The target is a STAS domain-containing protein from a Gammaproteobacteria bacterium, and the sequence used here may represent just one domain of it. Its site is formed by helices and adjoining loops that mix hydrophobic and charged side chains.

Target sequence: MSSASLSSDDAGVCRVSGALGFDTVTQLPASLPGDGDVVADLSAVERVDSAGLALLLEWVRTARARGRSVVFQGVPGQLSAIARVSGVDEILALDQNTPSDTGGRA

Starting binder, a 120-residue nanobody: EVQLVESGGGLVQPGGSLRLSCAASGFTVSSSAMAWFRQAPGKEREFVAESFRGRIIGYGASVVGRFTMSRDDSKNTVYLQMNSLRAEDTAVYYCAAVVSEPDGKLRLYWGQGTLVTVSS

This is the structural model for those sequences.
């Protein structure tokens, strides 16, 4: 059974796990918890689709509305690929503080 | 008001083809995450095809190579062209959308479904 979960700590790290997709995105909040800049750790995400991308964009949008930044870490390769195909990889800042990905686009 | 209305289902012989339509209102298909799902009796809903912001992202393993998703922006409609149909493709086919609304919420919408029966 597909599920998604999000937990956060006092240091501003939100850990996301499970599937981020059509069947799960409404199980998660539309904005990330906390008051300051936030790190969204995606290393435990097992599956992502276009609905998952929509949620990530919404997290960035709602954080920006409050004067905050979101940094994504542990980004699965599949997520990077579909973000690139969709033209939203720069908006999500998926390559911040990592070596440049000079590979092809999918 | 957001609505999704599927059509084009029916009875078809194995090896045949059908084209499903999903007419959307209340949002723009080219700015949203859209998908086709199907559900056979007694089974869990199965992913078929998806697009994001107008770009086709992928297909379910059981249908890749046989089904093609497309859209017509002037009609605000997405399509599913189903070729080389098999008995196991028999299901109710649903259109789904995740829509970012002005209140800052994401909402999931489903159509009512359209039945596809593949039988001799």
């Amino acid at each position: 059974m597909s599920s998604a979960s999000l937990s956060s700590d006092d240091a501003g790290v939100c850990r996301v796990s499970g599937a981020l997709g059509f069947d799960t995105v409404t199980q998660l909040p539309a904005s990330l918890p906390g008051d300051g800049d936030v790190v969204a750790d995606l290393s435990a995400v097992e599956r992502v689709d276009s609905a998952g991308l929509a949620l990530l964009l919404e997290w960035v949008r709602t954080a920006r509305a409050r004067g905050r930044s979101v940094v994504f870490q542990g980004v699965p390769g599949q997520l990077s690929a579909i973000a690139r195909v969709s033209g939203v990889d720069e908006i999500l800042a998926l390559d911040q503080n990592t070596p440049s990905d000079t590979g092809g686009r999918a | 008001e957001v609505q999704l209305v599927e059509s084009g289902g029916g009875l078809v012989q194995p090896g045949g083809s059908l084209r499903l339509s999903c007419a959307a209102s209340g949002f723009t298909v080219s700015s949203s995450a859209m998908a086709w799902f199907r559900q056979a009796p007694g089974k869990e809903r199965e992913f078929v095809a998806e697009s994001f912001r107008g770009r086709i992202i992928g297909y379910g393993a059981s249908v890749v190579g046989r089904f093609t998703m497309s859209r017509d922006d002037s009609k605000n409609t997405v399509y599913l062209q189903m070729n080389s149909l098999r008995a196991e493709d028999t299901a109710v086919y649903y259109c789904a959308a995740v829509v970012s609304e002005p209140d800052g919420k994401l909402r999931l919408y489903w159509g009512q479904g359209t039945l596809v029966t593949v039988s001799s």

All structures and binding outcomes here are computed predictions, with nothing measured in an assay. Residues are numbered sequentially along each chain, not by an antibody scheme, and belong to the binder unless marked as the target's.

At the start, A33, A35, F37, A96, V98 and L108 surround target F22. In CDR2, F52 lies across target S50, L53, A54, L57, S86 and V88, while in CDR3, S100 hydrogen-bonds to target E58. Each trial modifies the template, meaning the best design so far.

## Trial 1: A33K

A33K, applied to the starting design, yields a much looser predicted binder. A33 in CDR1 sits against target F22 and S50, and with lysine there the complex can no longer be placed reliably. A long, charged side chain probably cannot fit where a methyl group meets the aromatic ring.

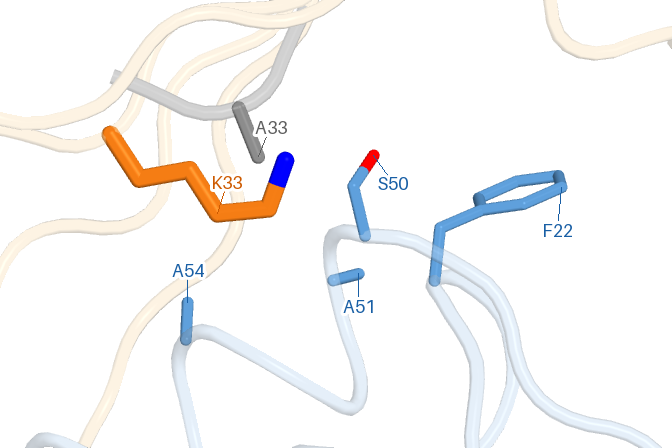
A33K near target F22, S50, A51 and A54, with the old side chain gray, the new one orange and target residues blue. The close-ups each come from a single predicted structure, whose polar contacts are dashed; the text counts only contacts that most of the models share.

## Trial 2: G104Y

Predicted affinity after G104Y is improved. The CDR3 glycine only grazes target A30, E58 and T62, whereas tyrosine rests against target T62. The ring plausibly supplies contact surface that glycine lacks, and this variant becomes the template.

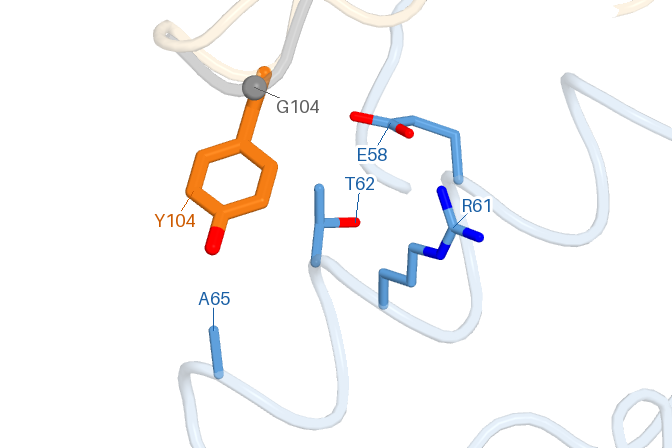
G104Y beside target E58, R61, T62 and A65.

## Trial 3: E101Y

The E101Y variant, modelled with the target, is seemingly a weaker binder. E101 in CDR3 has no persistent partner, and tyrosine merely brushes target E58 and R61. These contacts do not explain the decline, and the template stands.

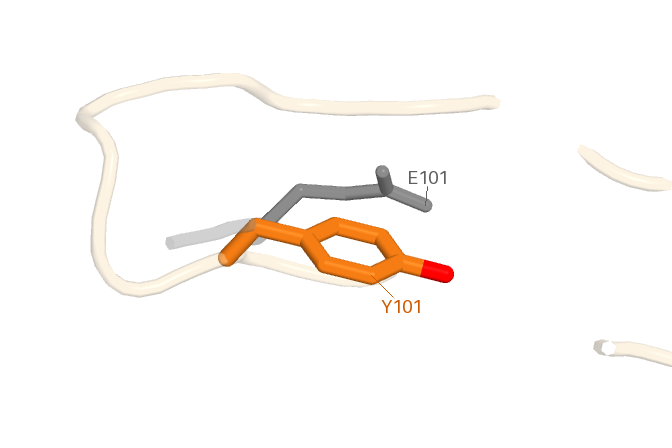
E101Y, with no target residue near enough to draw.

## Trial 4: S31R/L108G

In silico, the affinity of S31R/L108G improves over the template. Position 31 in CDR1 makes no lasting contact either way. Removing the CDR3 leucine gives up its contact with target F22, but A33 and framework W110 now engage that ring. Meanwhile, F52 leaves target V88 and I57 leaves target S86.

Target F22 may settle better without the leucine, although neither replacement is tested alone. Both are carried forward.

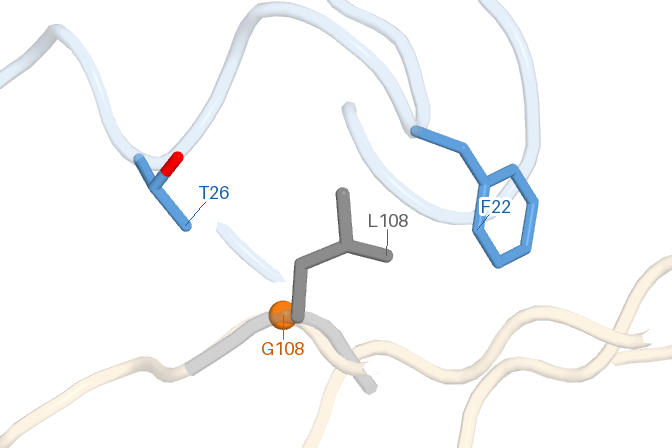
L108G with target F22 and T26.

## Trial 5: R53W/E101Y

Applying R53W/E101Y yields a tighter binder in the prediction. R53 in CDR2 hardly reaches target L57 and V88, while tryptophan lies against both, a good chemical match for aliphatic side chains. The backbone at 101 already hydrogen-bonds to target R61 in this template and continues to do so.

The new packing suggests a contribution from tryptophan, but the trial cannot separate the replacements. The pair enters the template.

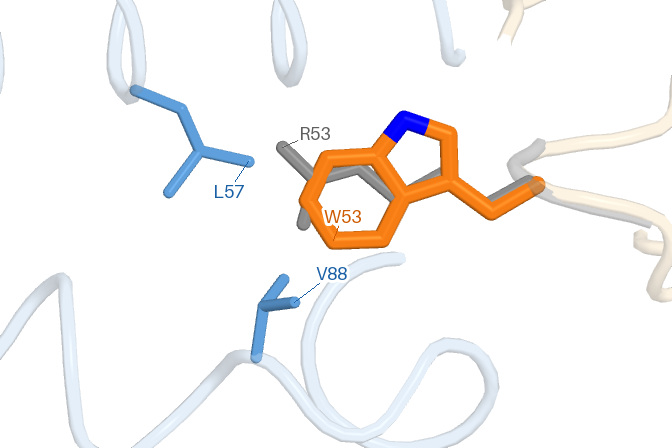
R53W with target L57 and V88.

## Trial 6: I57R

Computed affinity after I57R is reduced. I57 in CDR2 contacts target I82 and V85. Arginine keeps only the valine, and W53 also comes away from target L57 and V88. A charged group seems poorly suited to this nonpolar patch, and isoleucine stays.

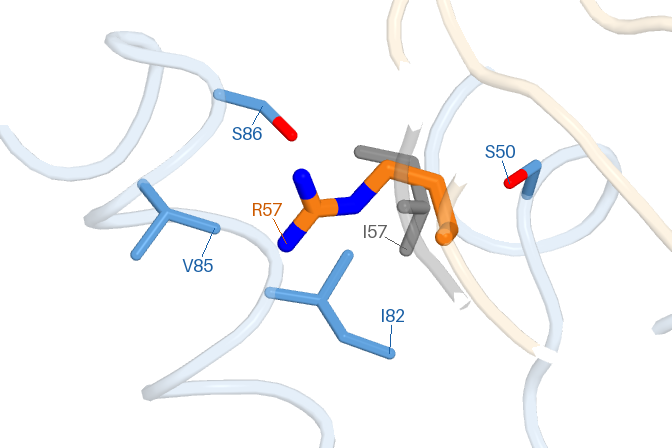
I57R among target S50, I82, V85 and S86.

## Trial 7: S100R/Y104G

Modelled in the complex, S100R/Y104G appears to be a much weaker binder. S100 hydrogen-bonds to target E58 and R61; arginine forms a salt bridge with the former but brings like charge near the latter. Glycine surrenders the packing of Y104 against target R61, T62 and A65.

Y101 also loses its backbone hydrogen bond, and W53 trades target L57 and V88 for target A54. The salt bridge apparently cannot offset all this, and the pair is dropped.

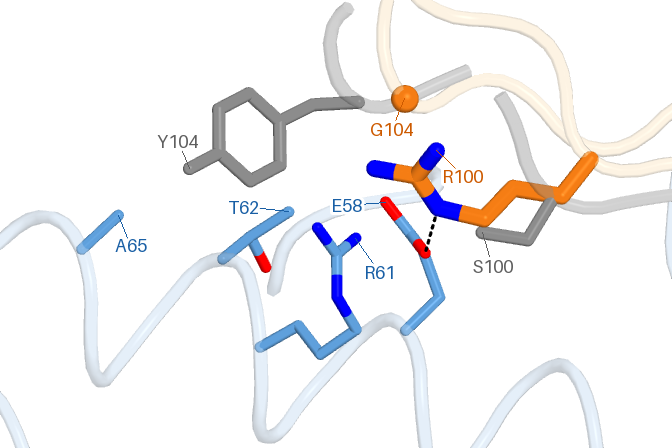
S100R/Y104G with target E58, R61, T62 and A65.

## Trial 8: Y101R

In silico, the affinity of Y101R declines relative to the template. The backbone hydrogen bond to target R61 survives, so the contacts offer no clear cause. Repulsion between the arginines is possible but conjectural. Tyrosine is retained.

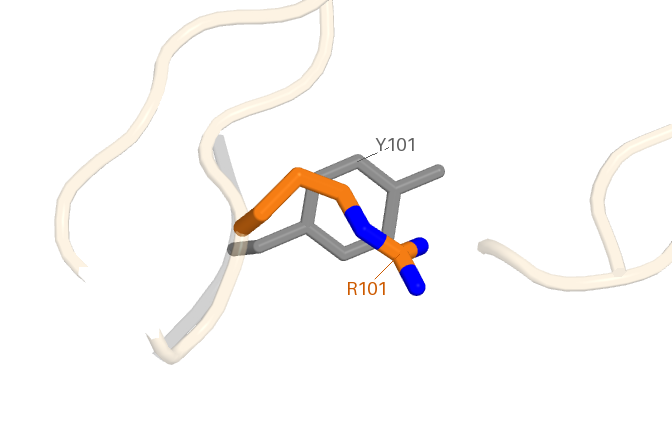
Y101R, with no target residue within drawing range.

## Trial 9: F52L/Y104N

F52L/Y104N is predicted to yield a far looser binder. Leucine keeps target L53 and S86 but misses target S50, A54 and L57, which phenylalanine covers. Asparagine at 104 retains only target T62. The hydrogen bonds from S100 and Y101 to target R61 disappear, as does the contact of L106 with target A54.

Both replacements shrink an aromatic surface, so either could be responsible, and neither is kept.

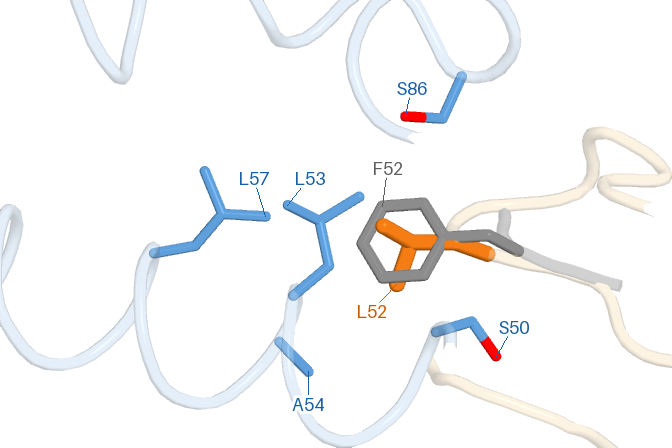
F52L with target S50, L53, A54, L57 and S86.

## Trial 10: A35S/R55N

Expected affinity after A35S/R55N is sharply reduced. Serine in CDR1 still meets target F22, but puts a hydroxyl in nonpolar surroundings. In CDR2, R55 hydrogen-bonds to the backbone of target V85 and leans on target S86, whereas the shorter asparagine scarcely reaches either. Lost reach and buried polarity may both matter, and the template is unchanged.

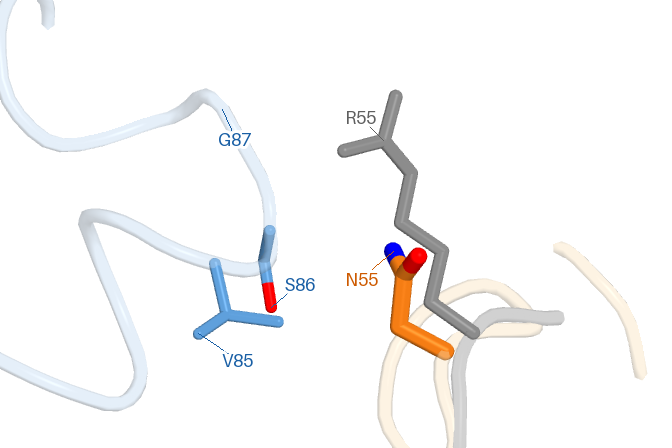
R55N near target V85, S86 and G87.

## Trial 11: A96S/A97L

The modelled A96S/A97L variant looks like a much weaker binder and is set aside. These CDR3 positions keep their contacts, with 96 against target F22 and 97 only skimming it, so the contacts leave the loss unexplained. A hydroxyl beside the ring may be costly, or leucine may crowd the base of the loop.

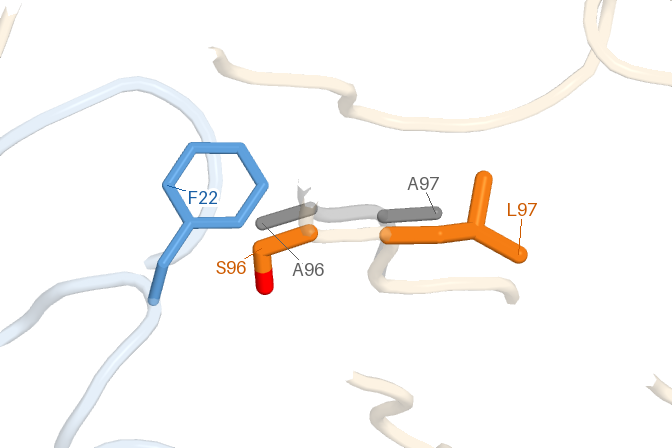
A96S/A97L with target F22.

## Trial 12: R55K/K105Y

The computed affinity of R55K/K105Y falls below that of the template. Lysine at 55 still touches target S86 but loses the hydrogen bond to the backbone of target V85, perhaps because it lacks arginine's reach and spread of donors. Position 105 in CDR3 remains marginal to the interface, while S100 loses its bond to target R61. Neither replacement is adopted.

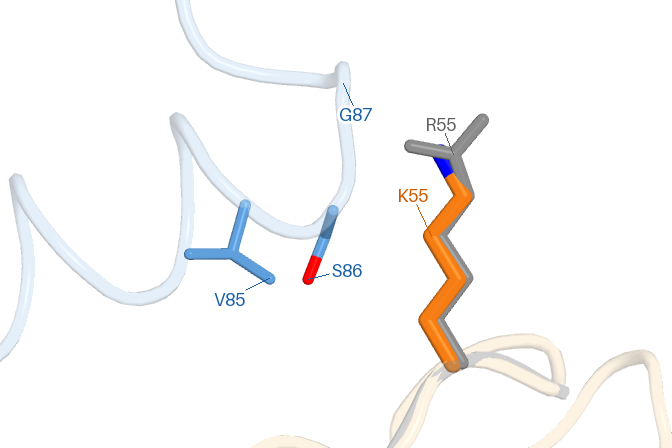
R55K near target V85, S86 and G87.

## Trial 13: S100Y/P102N

S100Y/P102N, applied to the template, yields a much looser predicted binder. Tyrosine lies against target E58 and hydrogen-bonds to the backbone of target A54, but gives up serine's bonds to target E58 and R61. Asparagine loses proline's faint contact with target R61, and W53 separates from target L57 and V88.

Extra bulk at 100 may displace the binder, and removing proline may loosen CDR3. The pair is discarded.

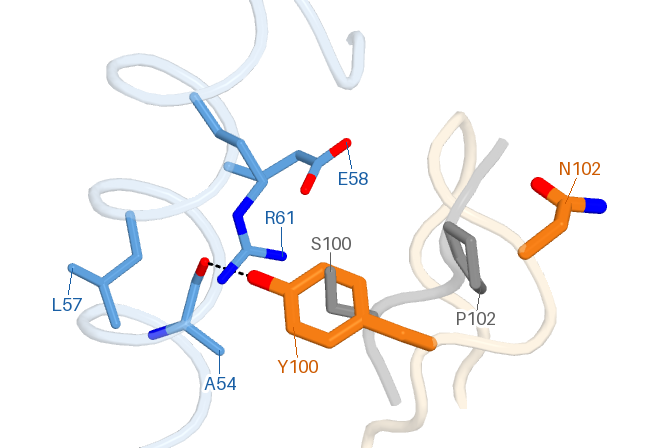
S100Y/P102N with target A54, L57, E58 and R61.

## Trial 14: F52L/Y101E

Predicted affinity after F52L/Y101E is greatly reduced. Leucine again misses target S50 and L57, although here it gains target V88. With glutamate at 101, the backbone bond to target R61 is absent, and L106 leaves target A54.

A second large loss involving F52L points toward a need for the ring, but each comes with another replacement. The template stands.

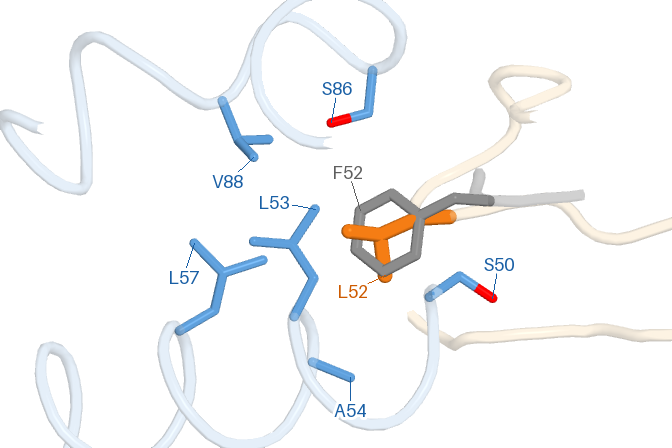
F52L with target S50, L53, A54, L57, S86 and V88.

## Trial 15: Y104I

The Y104I variant, modelled with the target, is seemingly a far weaker binder. Isoleucine loses the packing on target R61, T62 and A65 and only grazes target E58, while the backbone bond from Y101 to target R61 also goes. This isolated replacement suggests that hydrophobicity is insufficient and that the long, flat ring matters. Tyrosine stays.

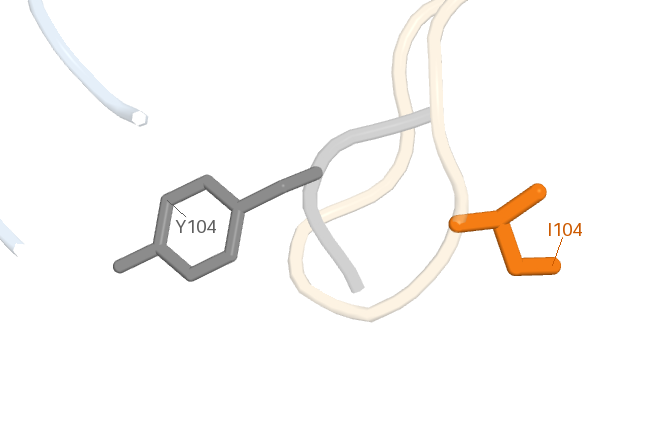
Y104I, with the old binder superposed on the new pose and no target residue close enough to draw.

## Trial 16: I57K

In silico, the affinity of I57K drops far below that of the template. Lysine hydrogen-bonds to the backbone of target V85 and touches target S86, but forfeits the packing against target I82 and V85. E50, R55 and L106 also lose their packing against target D49, S86 and A54, respectively.

As with arginine, a long cation seems a poor substitute for a branched hydrophobe, and it is not kept.

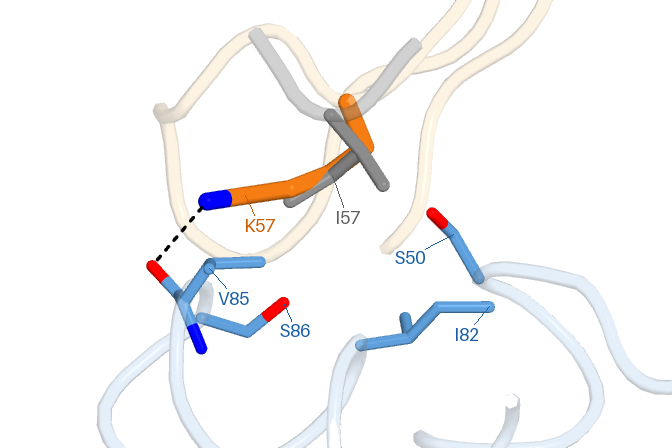
I57K among target S50, I82, V85 and S86.

## Trial 17: S51Y/Y104I

S51Y/Y104I yields a binder predicted to be much looser. Position 51 in CDR2 goes from a glancing contact with target S50 to a backbone hydrogen bond, and F52 gains target I82. However, I104 has no steady partner, S100 and Y101 release target R61, and R55 stops leaning on target S86.

Y104I is already costly alone, so S51Y evidently fails to rescue it. Both are dropped.

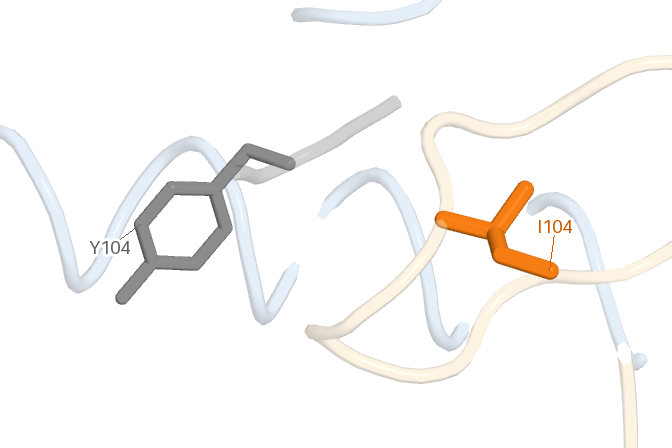
Y104I, with the old binder overlaid on the new pose and no target residue near enough to show.

## Trial 18: A33S/A35D

Computed affinity after A33S/A35D is severely reduced, and the template is kept. Both alanines line the pocket for target F22, and the variant has no dependable pose from which to read contacts. Burying a hydroxyl and a carboxylate beside a phenyl ring is probably unfavorable.

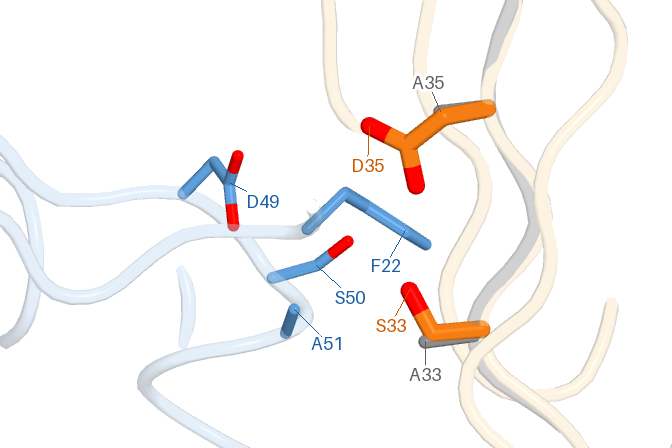
A33S/A35D laid onto the earlier design's pose, with target F22, D49, S50 and A51.

## The final design

The best design is the template from trial 5, carrying S31R/R53W/E101Y/G104Y/L108G. It is predicted to bind far better than the start, with a confidently modelled interface.

Final sequence: EVQLVESGGGLVQPGGSLRLSCAASGFTVSRSAMAWFRQAPGKEREFVAESFWGRIIGYGASVVGRFTMSRDDSKNTVYLQMNSLRAEDTAVYYCAAVVSYPDYKLRGYWGQGTLVTVSS

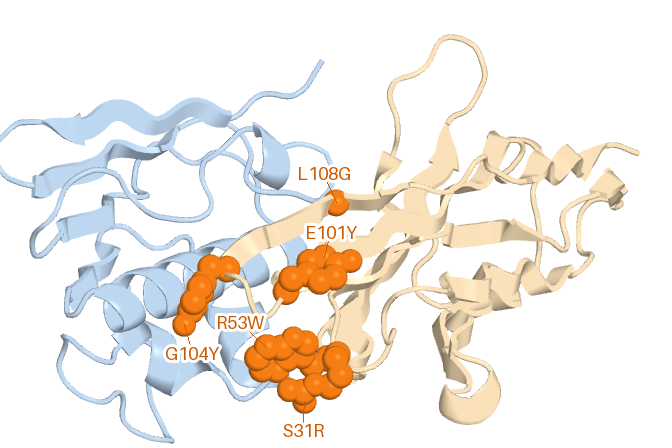
The final complex, with the target pale blue, the binder pale orange and side chains that differ from the start as orange spheres.

## What the target wants

The predictions favor a nonpolar pocket around target F22, built from A33, A35, F37, A96, V98 and W110, with glycine accepted at 108. The alanines are best kept small and nonpolar, since every variant placing polarity or charge there fares much worse.

In CDR2, they favor aromatics at 52 and 53 over target L53, A54, L57 and V88, and isoleucine rather than a cation at 57, against target I82 and V85. Arginine at 55 reaches the backbone of target V85, which neither lysine nor asparagine bonds to.

In CDR3, they favor tyrosine at 104 against target R61, T62 and A65, the preference best supported by single replacements. A small hydrogen-bonding residue appears to suit 100, beside target E58 and R61, while the value of tyrosine at 101 seems to depend on context. Avoid adding bulk at 100 or shrinking the rings at 52 and 104, and do not expect a new hydrogen bond or salt bridge to repay lost packing.